Engineer: The target is a putative GNAT-family acetyltransferase from Lactobacillales: MLEQAFQHSLFTVSAYDGEQLVGLLRAVGDGFSSVFIQDLLVFPSYQRQGIGRELVRQTLETFADVYQIQLVTEQSDKNLAFYRSLGFRELSDLNCTGLIYIGKSY

The starting nanobody, numbered sequentially along its chain, is: EVQLVESGGGLVQPGGSLTLSCAASGSFFRIIVYAWYRQAPGKKRELVAGIISDGGAHYADSVKGRFTISRDNAKNSVYLQMNSLRAEDTAVYYCAVARSFMASGWHWGQGTLVTVSS

Folding the sequences together gives this model.
Amino acid sequence: MLEQAFQHSLFTVSAYDGEQLVGLLRAVGDGFSSVFIQDLLVFPSYQRQGIGRELVRQTLETFADVYQIQLVTEQSDKNLAFYRSLGFRELSDLNCTGLIYIGKSY
Amino acid sequence: EVQLVESGGGLVQPGGSLTLSCAASGSFFRIIVYAWYRQAPGKKRELVAGIISDGGAHYADSVKGRFTISRDNAKNSVYLQMNSLRAEDTAVYYCAVARSFMASGWHWGQGTLVTVSS
Repeated sequence: MLEQAFQHSLFTVSAYDGEQLVGLLRAVGDGFSSVFIQDLLVFPSYQRQGIGRELVRQTLETFADVYQIQLVTEQSDKNLAFYRSLGFRELSDLNCTGLIYIGKSY
Repeated sequence: EVQLVESGGGLVQPGGSLTLSCAASGSFFRIIVYAWYRQAPGKKRELVAGIISDGGAHYADSVKGRFTISRDNAKNSVYLQMNSLRAEDTAVYYCAVARSFMASGWHWGQGTLVTVSS
């Protein structure tokens, strides 16, 4: 299941320390009108060294002409400050909201 | 939201084996990375092994060939098979996970103690 999702991704960029993977960004979308950053992770001992910022920066550079680049992140002051510094805004600031389909939840 | 339950720690003699388990629950969002970290007294917490959704497993140099990480996606569980244990493997071992749809953020278990002593 997850293997198929990675094979169908629009874009991936990885960070390594030697041969050890230390960070990953994966994006999906059509690459013209919409790009969604699906995964961004940096392993804990490598955090706060600019790796996450560089992964996002490369993604934004690659898709500089795309109309909408979007993501979902945990709602915390730290995460919001990080993405705002890279040019993102909350959808609520634009009088919009995000919705997720959960099917049969109770 | 995410709850992690570690088990399998204990006292073992040098050269022995243990299997650590970690079961994740309470997550609506898919887990994309499972990792094991350890912290010995007076040391920094260090990565032992990680396994990513694309199937790649990664190991610290100090455990390569002795430890094996595996996962069971149906049970939202990760395992660490530890063989040929040495005194320097003595530490508290922590399960850690990262989720899909959360562009960052890690969740940690409470830890399980492994003691390797003759």

Analyst: All structures and binding effects here are computed predictions, not experimental measurements.

Engineer: What do D54S in CDR2 and S104N in CDR3 do?

Analyst: The starting nanobody has no reliable placement on the target, so neither residue has known partners. Predicted binding is unchanged, and the placement stays uncertain.

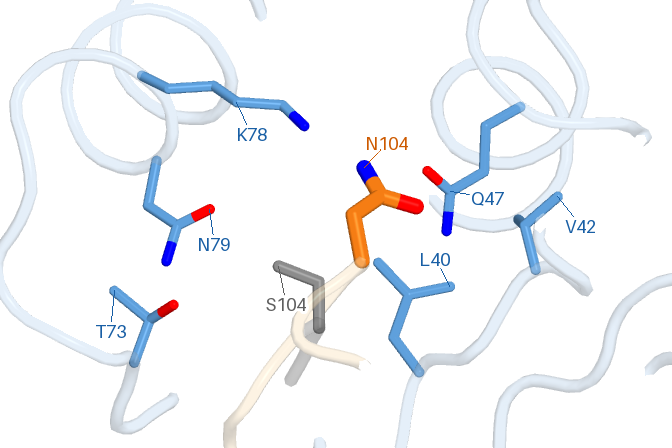
S104N is shown near target Q47, K78 and N79, with the old side chain gray, the new one orange and target residues blue. Here and below, any dashes link polar atoms that lie close in one sampled model; only those that persist from model to model count as bonds in the text.

Engineer: What about H58S alone, in CDR2?

Analyst: H58 has no assignable contacts either. Predicted affinity stays about the same, with no dependable structure to interpret.

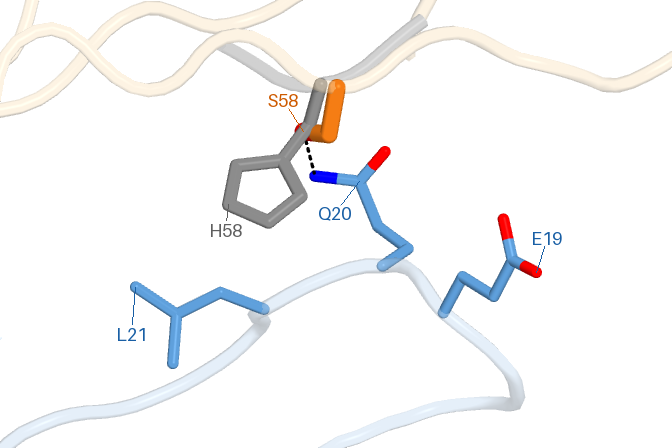
H58S is shown with target E19, Q20 and L21.

Engineer: And F28I in CDR1 with F101P in CDR3?

Analyst: What either phenylalanine touches is unknown. The pair is expected to make little difference, and the binding geometry remains unresolved.

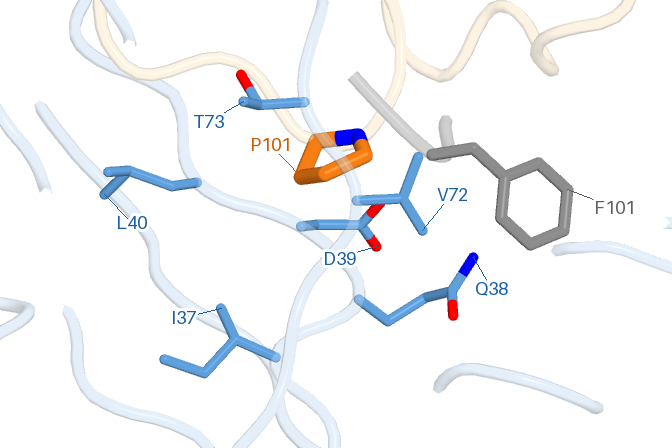
F101P is shown with target Q38, D39 and V72.

Engineer: How do S100R and W106L, both in CDR3, fare?

Analyst: Neither original residue can be placed against the target. This candidate is a poorer predicted binder, with no trustworthy contacts to explain why. The starting sequence remains the current lead.

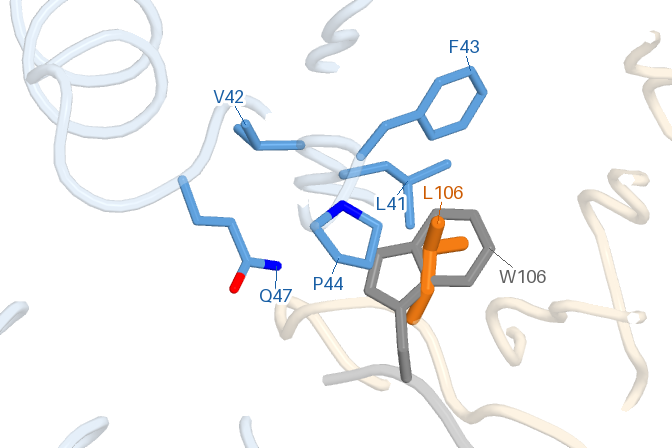
W106L is shown with target V42, F43 and P44.

Engineer: What about R30S in CDR1 with G56R in CDR2?

Analyst: Both begin without defined partners. Predicted affinity increases, making this the current lead. The nanobody now settles into place, with S30 against target L2 and R56 hydrogen-bonding to target S14 and Y16. Arginine may supply reach that glycine lacks, but either mutation could be responsible.

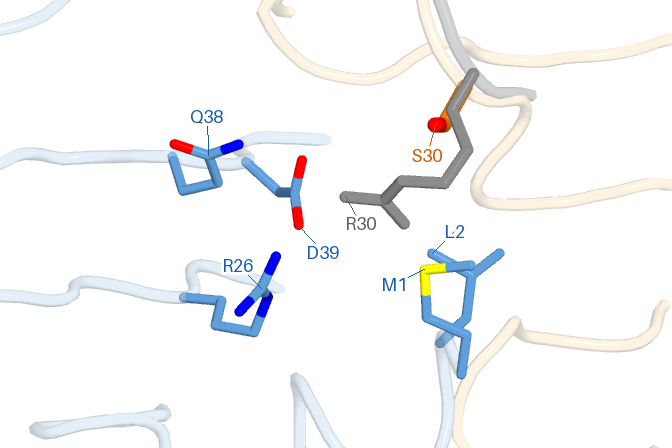
R30S is shown with target L2, R26 and D39.

Engineer: On that background, what do S100R and G105S do in CDR3?

Analyst: S100 hydrogen-bonds to target Q38 and D39, while G105 has no consistent partner. Predicted binding is improved, and both mutations carry forward. R100 lies against target Q38 and forms a salt bridge with D39, despite the target's positive R26 nearby. S105 and the backbone of binder F101 gain hydrogen bonds to target E74. These links plausibly outweigh a few contacts lost elsewhere.

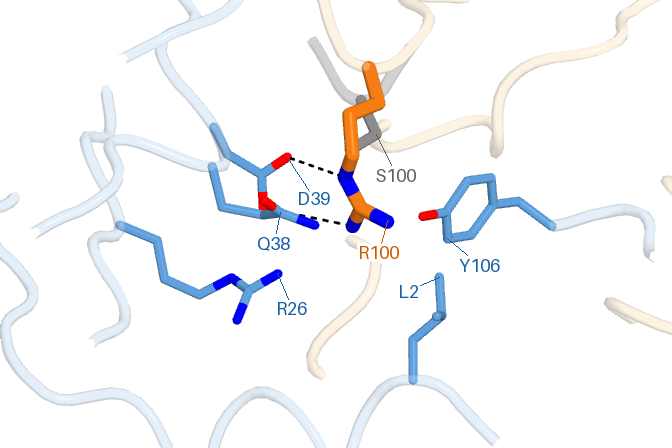
S100R is shown with target R26, Q38 and D39.

Engineer: What happens with D54G and S105H?

Analyst: D54 rests against target F6, and S105 bonds to target E74. The pair is expected to hurt binding and is dropped. G54 only grazes F6. H105 still bonds to E74, but binder S104 no longer does, so either loss could matter.

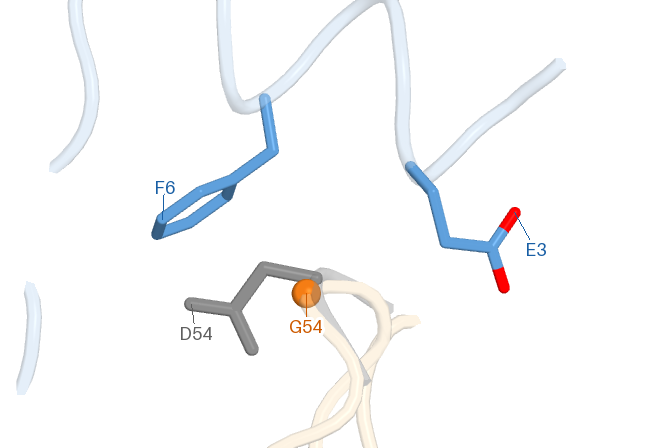
D54G is shown with target E3 and F6.

Engineer: And F101G with W106S?

Analyst: F101 nestles against target F36, Q38 and V72. W106 contacts target F43 and P44 and hydrogen-bonds to the V42 backbone. Predicted affinity decreases sharply, and the nanobody can no longer be placed reliably. Removing two aromatic side chains probably strips away much of CDR3's packing.

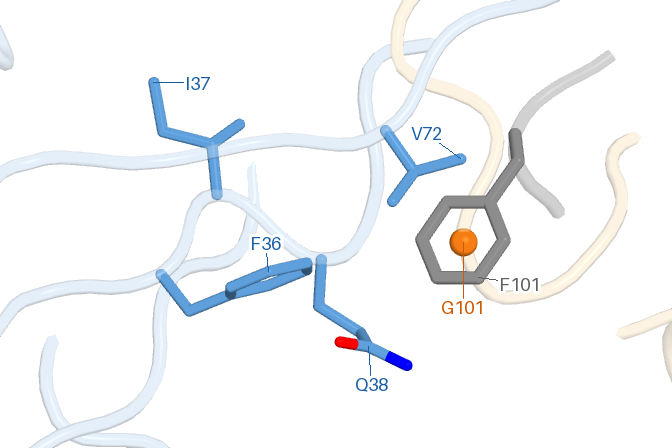
F101G is shown with target F36, Q38 and V72.

Engineer: What about F29L and V33L in CDR1?

Analyst: F29 just brushes target I100, while V33 sits against target L41 and F43. This is a far poorer predicted binder, without a settled orientation. Leucine may crowd position 33, or F29 may support the loop's shape; the pair cannot separate these possibilities.

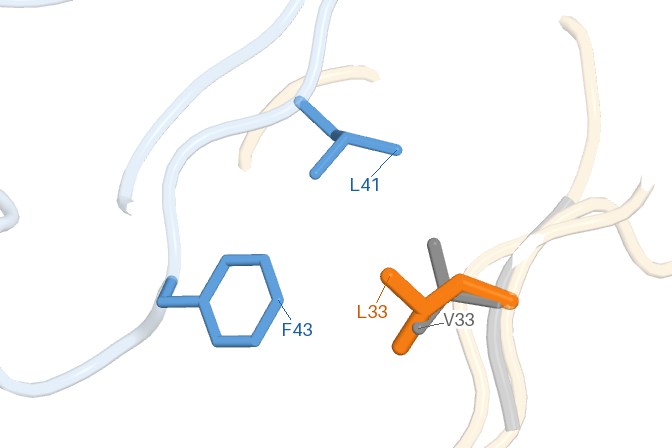
V33L is shown with target L41 and F43.

Engineer: How does R56I with W106M compare?

Analyst: R56 hydrogen-bonds to target Y16, and W106 engages target V42 through P44. Predicted binding is greatly reduced, and the placement becomes uncertain. Neither new side chain can donate a hydrogen bond, and methionine lacks tryptophan's broad ring, which may account for the result.

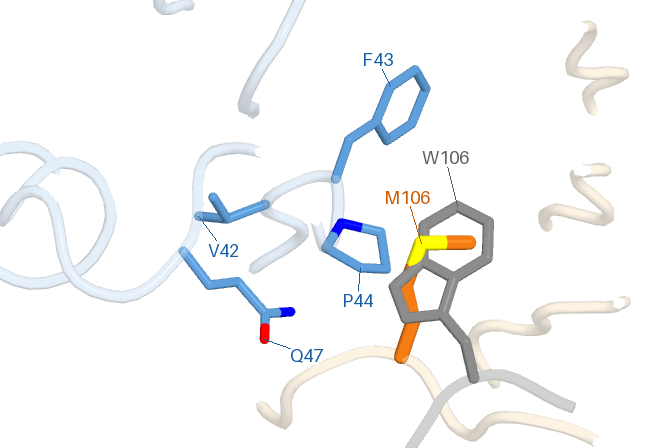
W106M is shown with target V42, F43 and P44.

Engineer: What do F101A and S105F do?

Analyst: F101 contacts target F36, Q38 and V72, and both residues bond to target E74. The pair is expected to hurt badly, so the current lead stands. A101 makes backbone hydrogen bonds but loses the ring's packing, and F105 touches E74 without bonding. Salt bridges from binder R100 and K64 to target D39 and E19 also disappear, suggesting a wider disturbance.

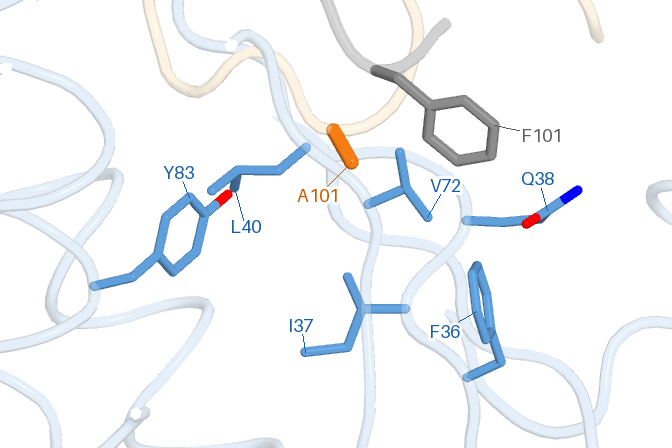
F101A is shown with target F36, Q38 and V72.

Engineer: What does H58S do in the current lead?

Analyst: Here H58 leans on target L21. The candidate is a better predicted binder and becomes the current lead. S58 keeps that contact and hydrogen-bonds to target Q20 and the L21 backbone. Binder A35 gains contact with target F43, and framework Y37 bonds to target S45. The smaller side chain may let this face seat more closely. The same mutation is neutral in the starting sequence, so its value apparently depends on an established interface.

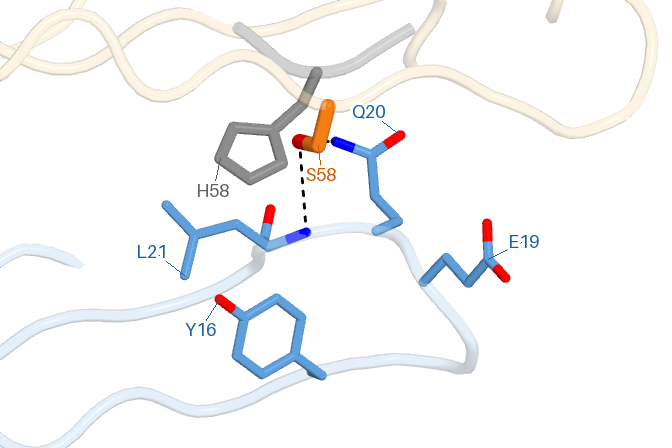
H58S is shown with target Y16, Q20 and L21.

Engineer: What about R100W with F101L?

Analyst: R100 pairs with target D39, and F101 lies against target F36, Q38 and V72. Predicted affinity decreases steeply. W100 hydrogen-bonds to Q38 but cannot form the salt bridge, while L101 makes only glancing contacts. Lost charge pairing and looser packing probably both contribute.

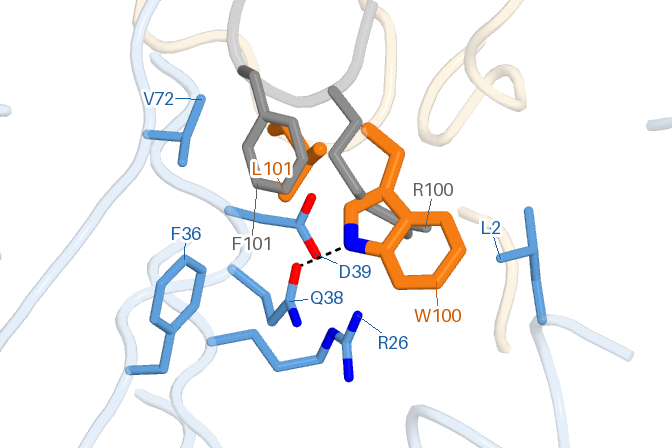
R100W and F101L are shown with target F36, Q38, D39 and V72.

Engineer: And F101R with S104Q?

Analyst: F101 occupies that same patch, and S104 hydrogen-bonds to target E74. Predicted binding is reduced, so neither is kept. R101 still reaches target F36 and V72 and bonds to Q38, while Q104 trades the E74 bond for contact with target N79. A charge may suit this partly hydrophobic patch poorly, though the lost bond could also matter.

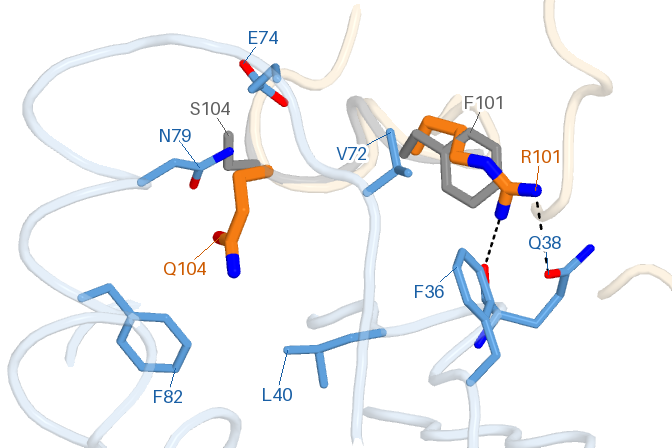
F101R and S104Q are shown with target F36, V72, E74 and N79.

Engineer: How do V33A and S104H fare?

Analyst: V33 touches target L41 and F43, and S104 bonds to target E74. Together the mutations are expected to help, and both join the current lead. A33 keeps the L41 contact, while binder I52 now meets F43. H104 packs against and hydrogen-bonds to target N79, and holds E74 through its backbone. The gain may come from those links, from extra room at position 33, or both.

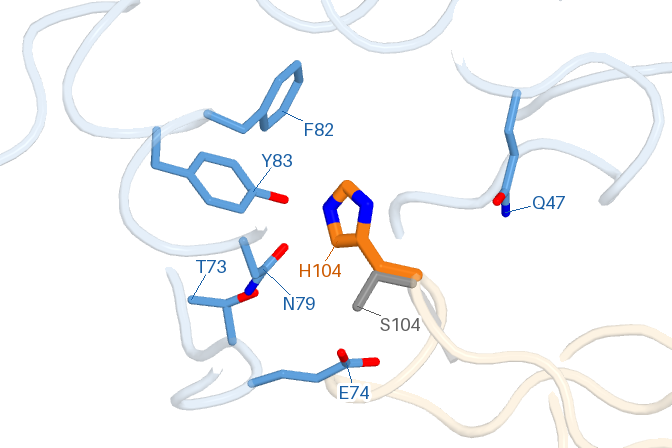
S104H is shown with target E74, N79 and F82.

Engineer: What about S58T with H104E?

Analyst: S58 bonds to target Q20 and L21, and H104 to target E74 and N79. Predicted binding is essentially unchanged, so the current lead stays. T58 keeps the L21 backbone bond and touches target F43 but loses Q20. E104 exchanges histidine's contacts for a salt bridge with target K78 and a backbone bond to target Q47. Gains and losses seem to balance.

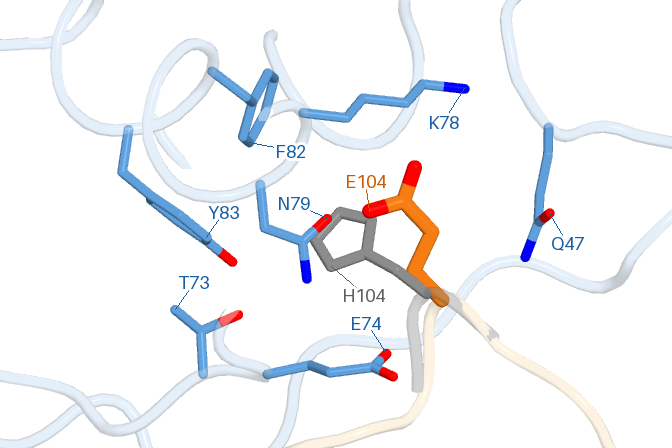
H104E is shown with target Q47, K78 and N79.

Engineer: Which candidate is best overall?

Analyst: The one carrying R30S, V33A, G56R, H58S, S100R, S104H and G105S, a far better predicted binder than the start, with a confidently modelled interface: EVQLVESGGGLVQPGGSLTLSCAASGSFFSIIAYAWYRQAPGKKRELVAGIISDGRASYADSVKGRFTISRDNAKNSVYLQMNSLRAEDTAVYYCAVARRFMAHSWHWGQGTLVTVSS

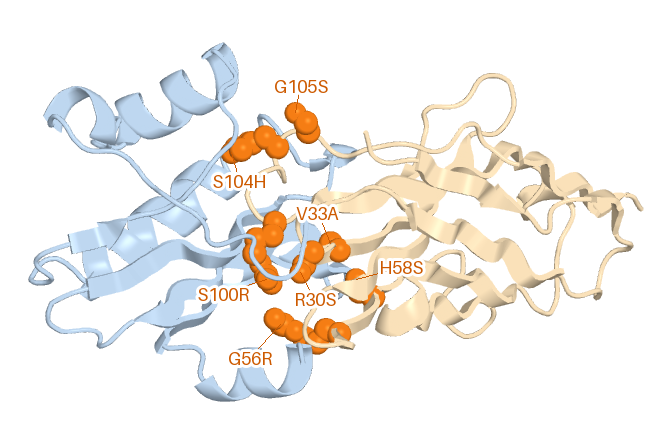
The final complex shows the target in pale blue and the binder in pale orange, with side chains that differ from the start as orange spheres.

Engineer: What does this target want from a binder?

Analyst: The predictions favor two aromatic anchors in CDR3: F101 against target F36, Q38 and V72, and W106 along target V42 through P44. Around them, they favor a positive residue at 100 for target D39, a small hydrogen-bonding residue at 105 for target E74, and a polar residue at 104, where histidine and glutamate find different partners.

Elsewhere, they favor alanine at 33 against target L41, a long hydrogen-bond donor at 56 for target S14 and Y16, and a small hydroxyl side chain at 58 beside target L21. Framework Y37, L47 and K64 extend the interface.

They argue against replacing either aromatic anchor, removing the arginines at 56 and 100, or adding bulk at 33 or 105. Only H58S is assessed alone, so the other preferences are inferences from paired mutations.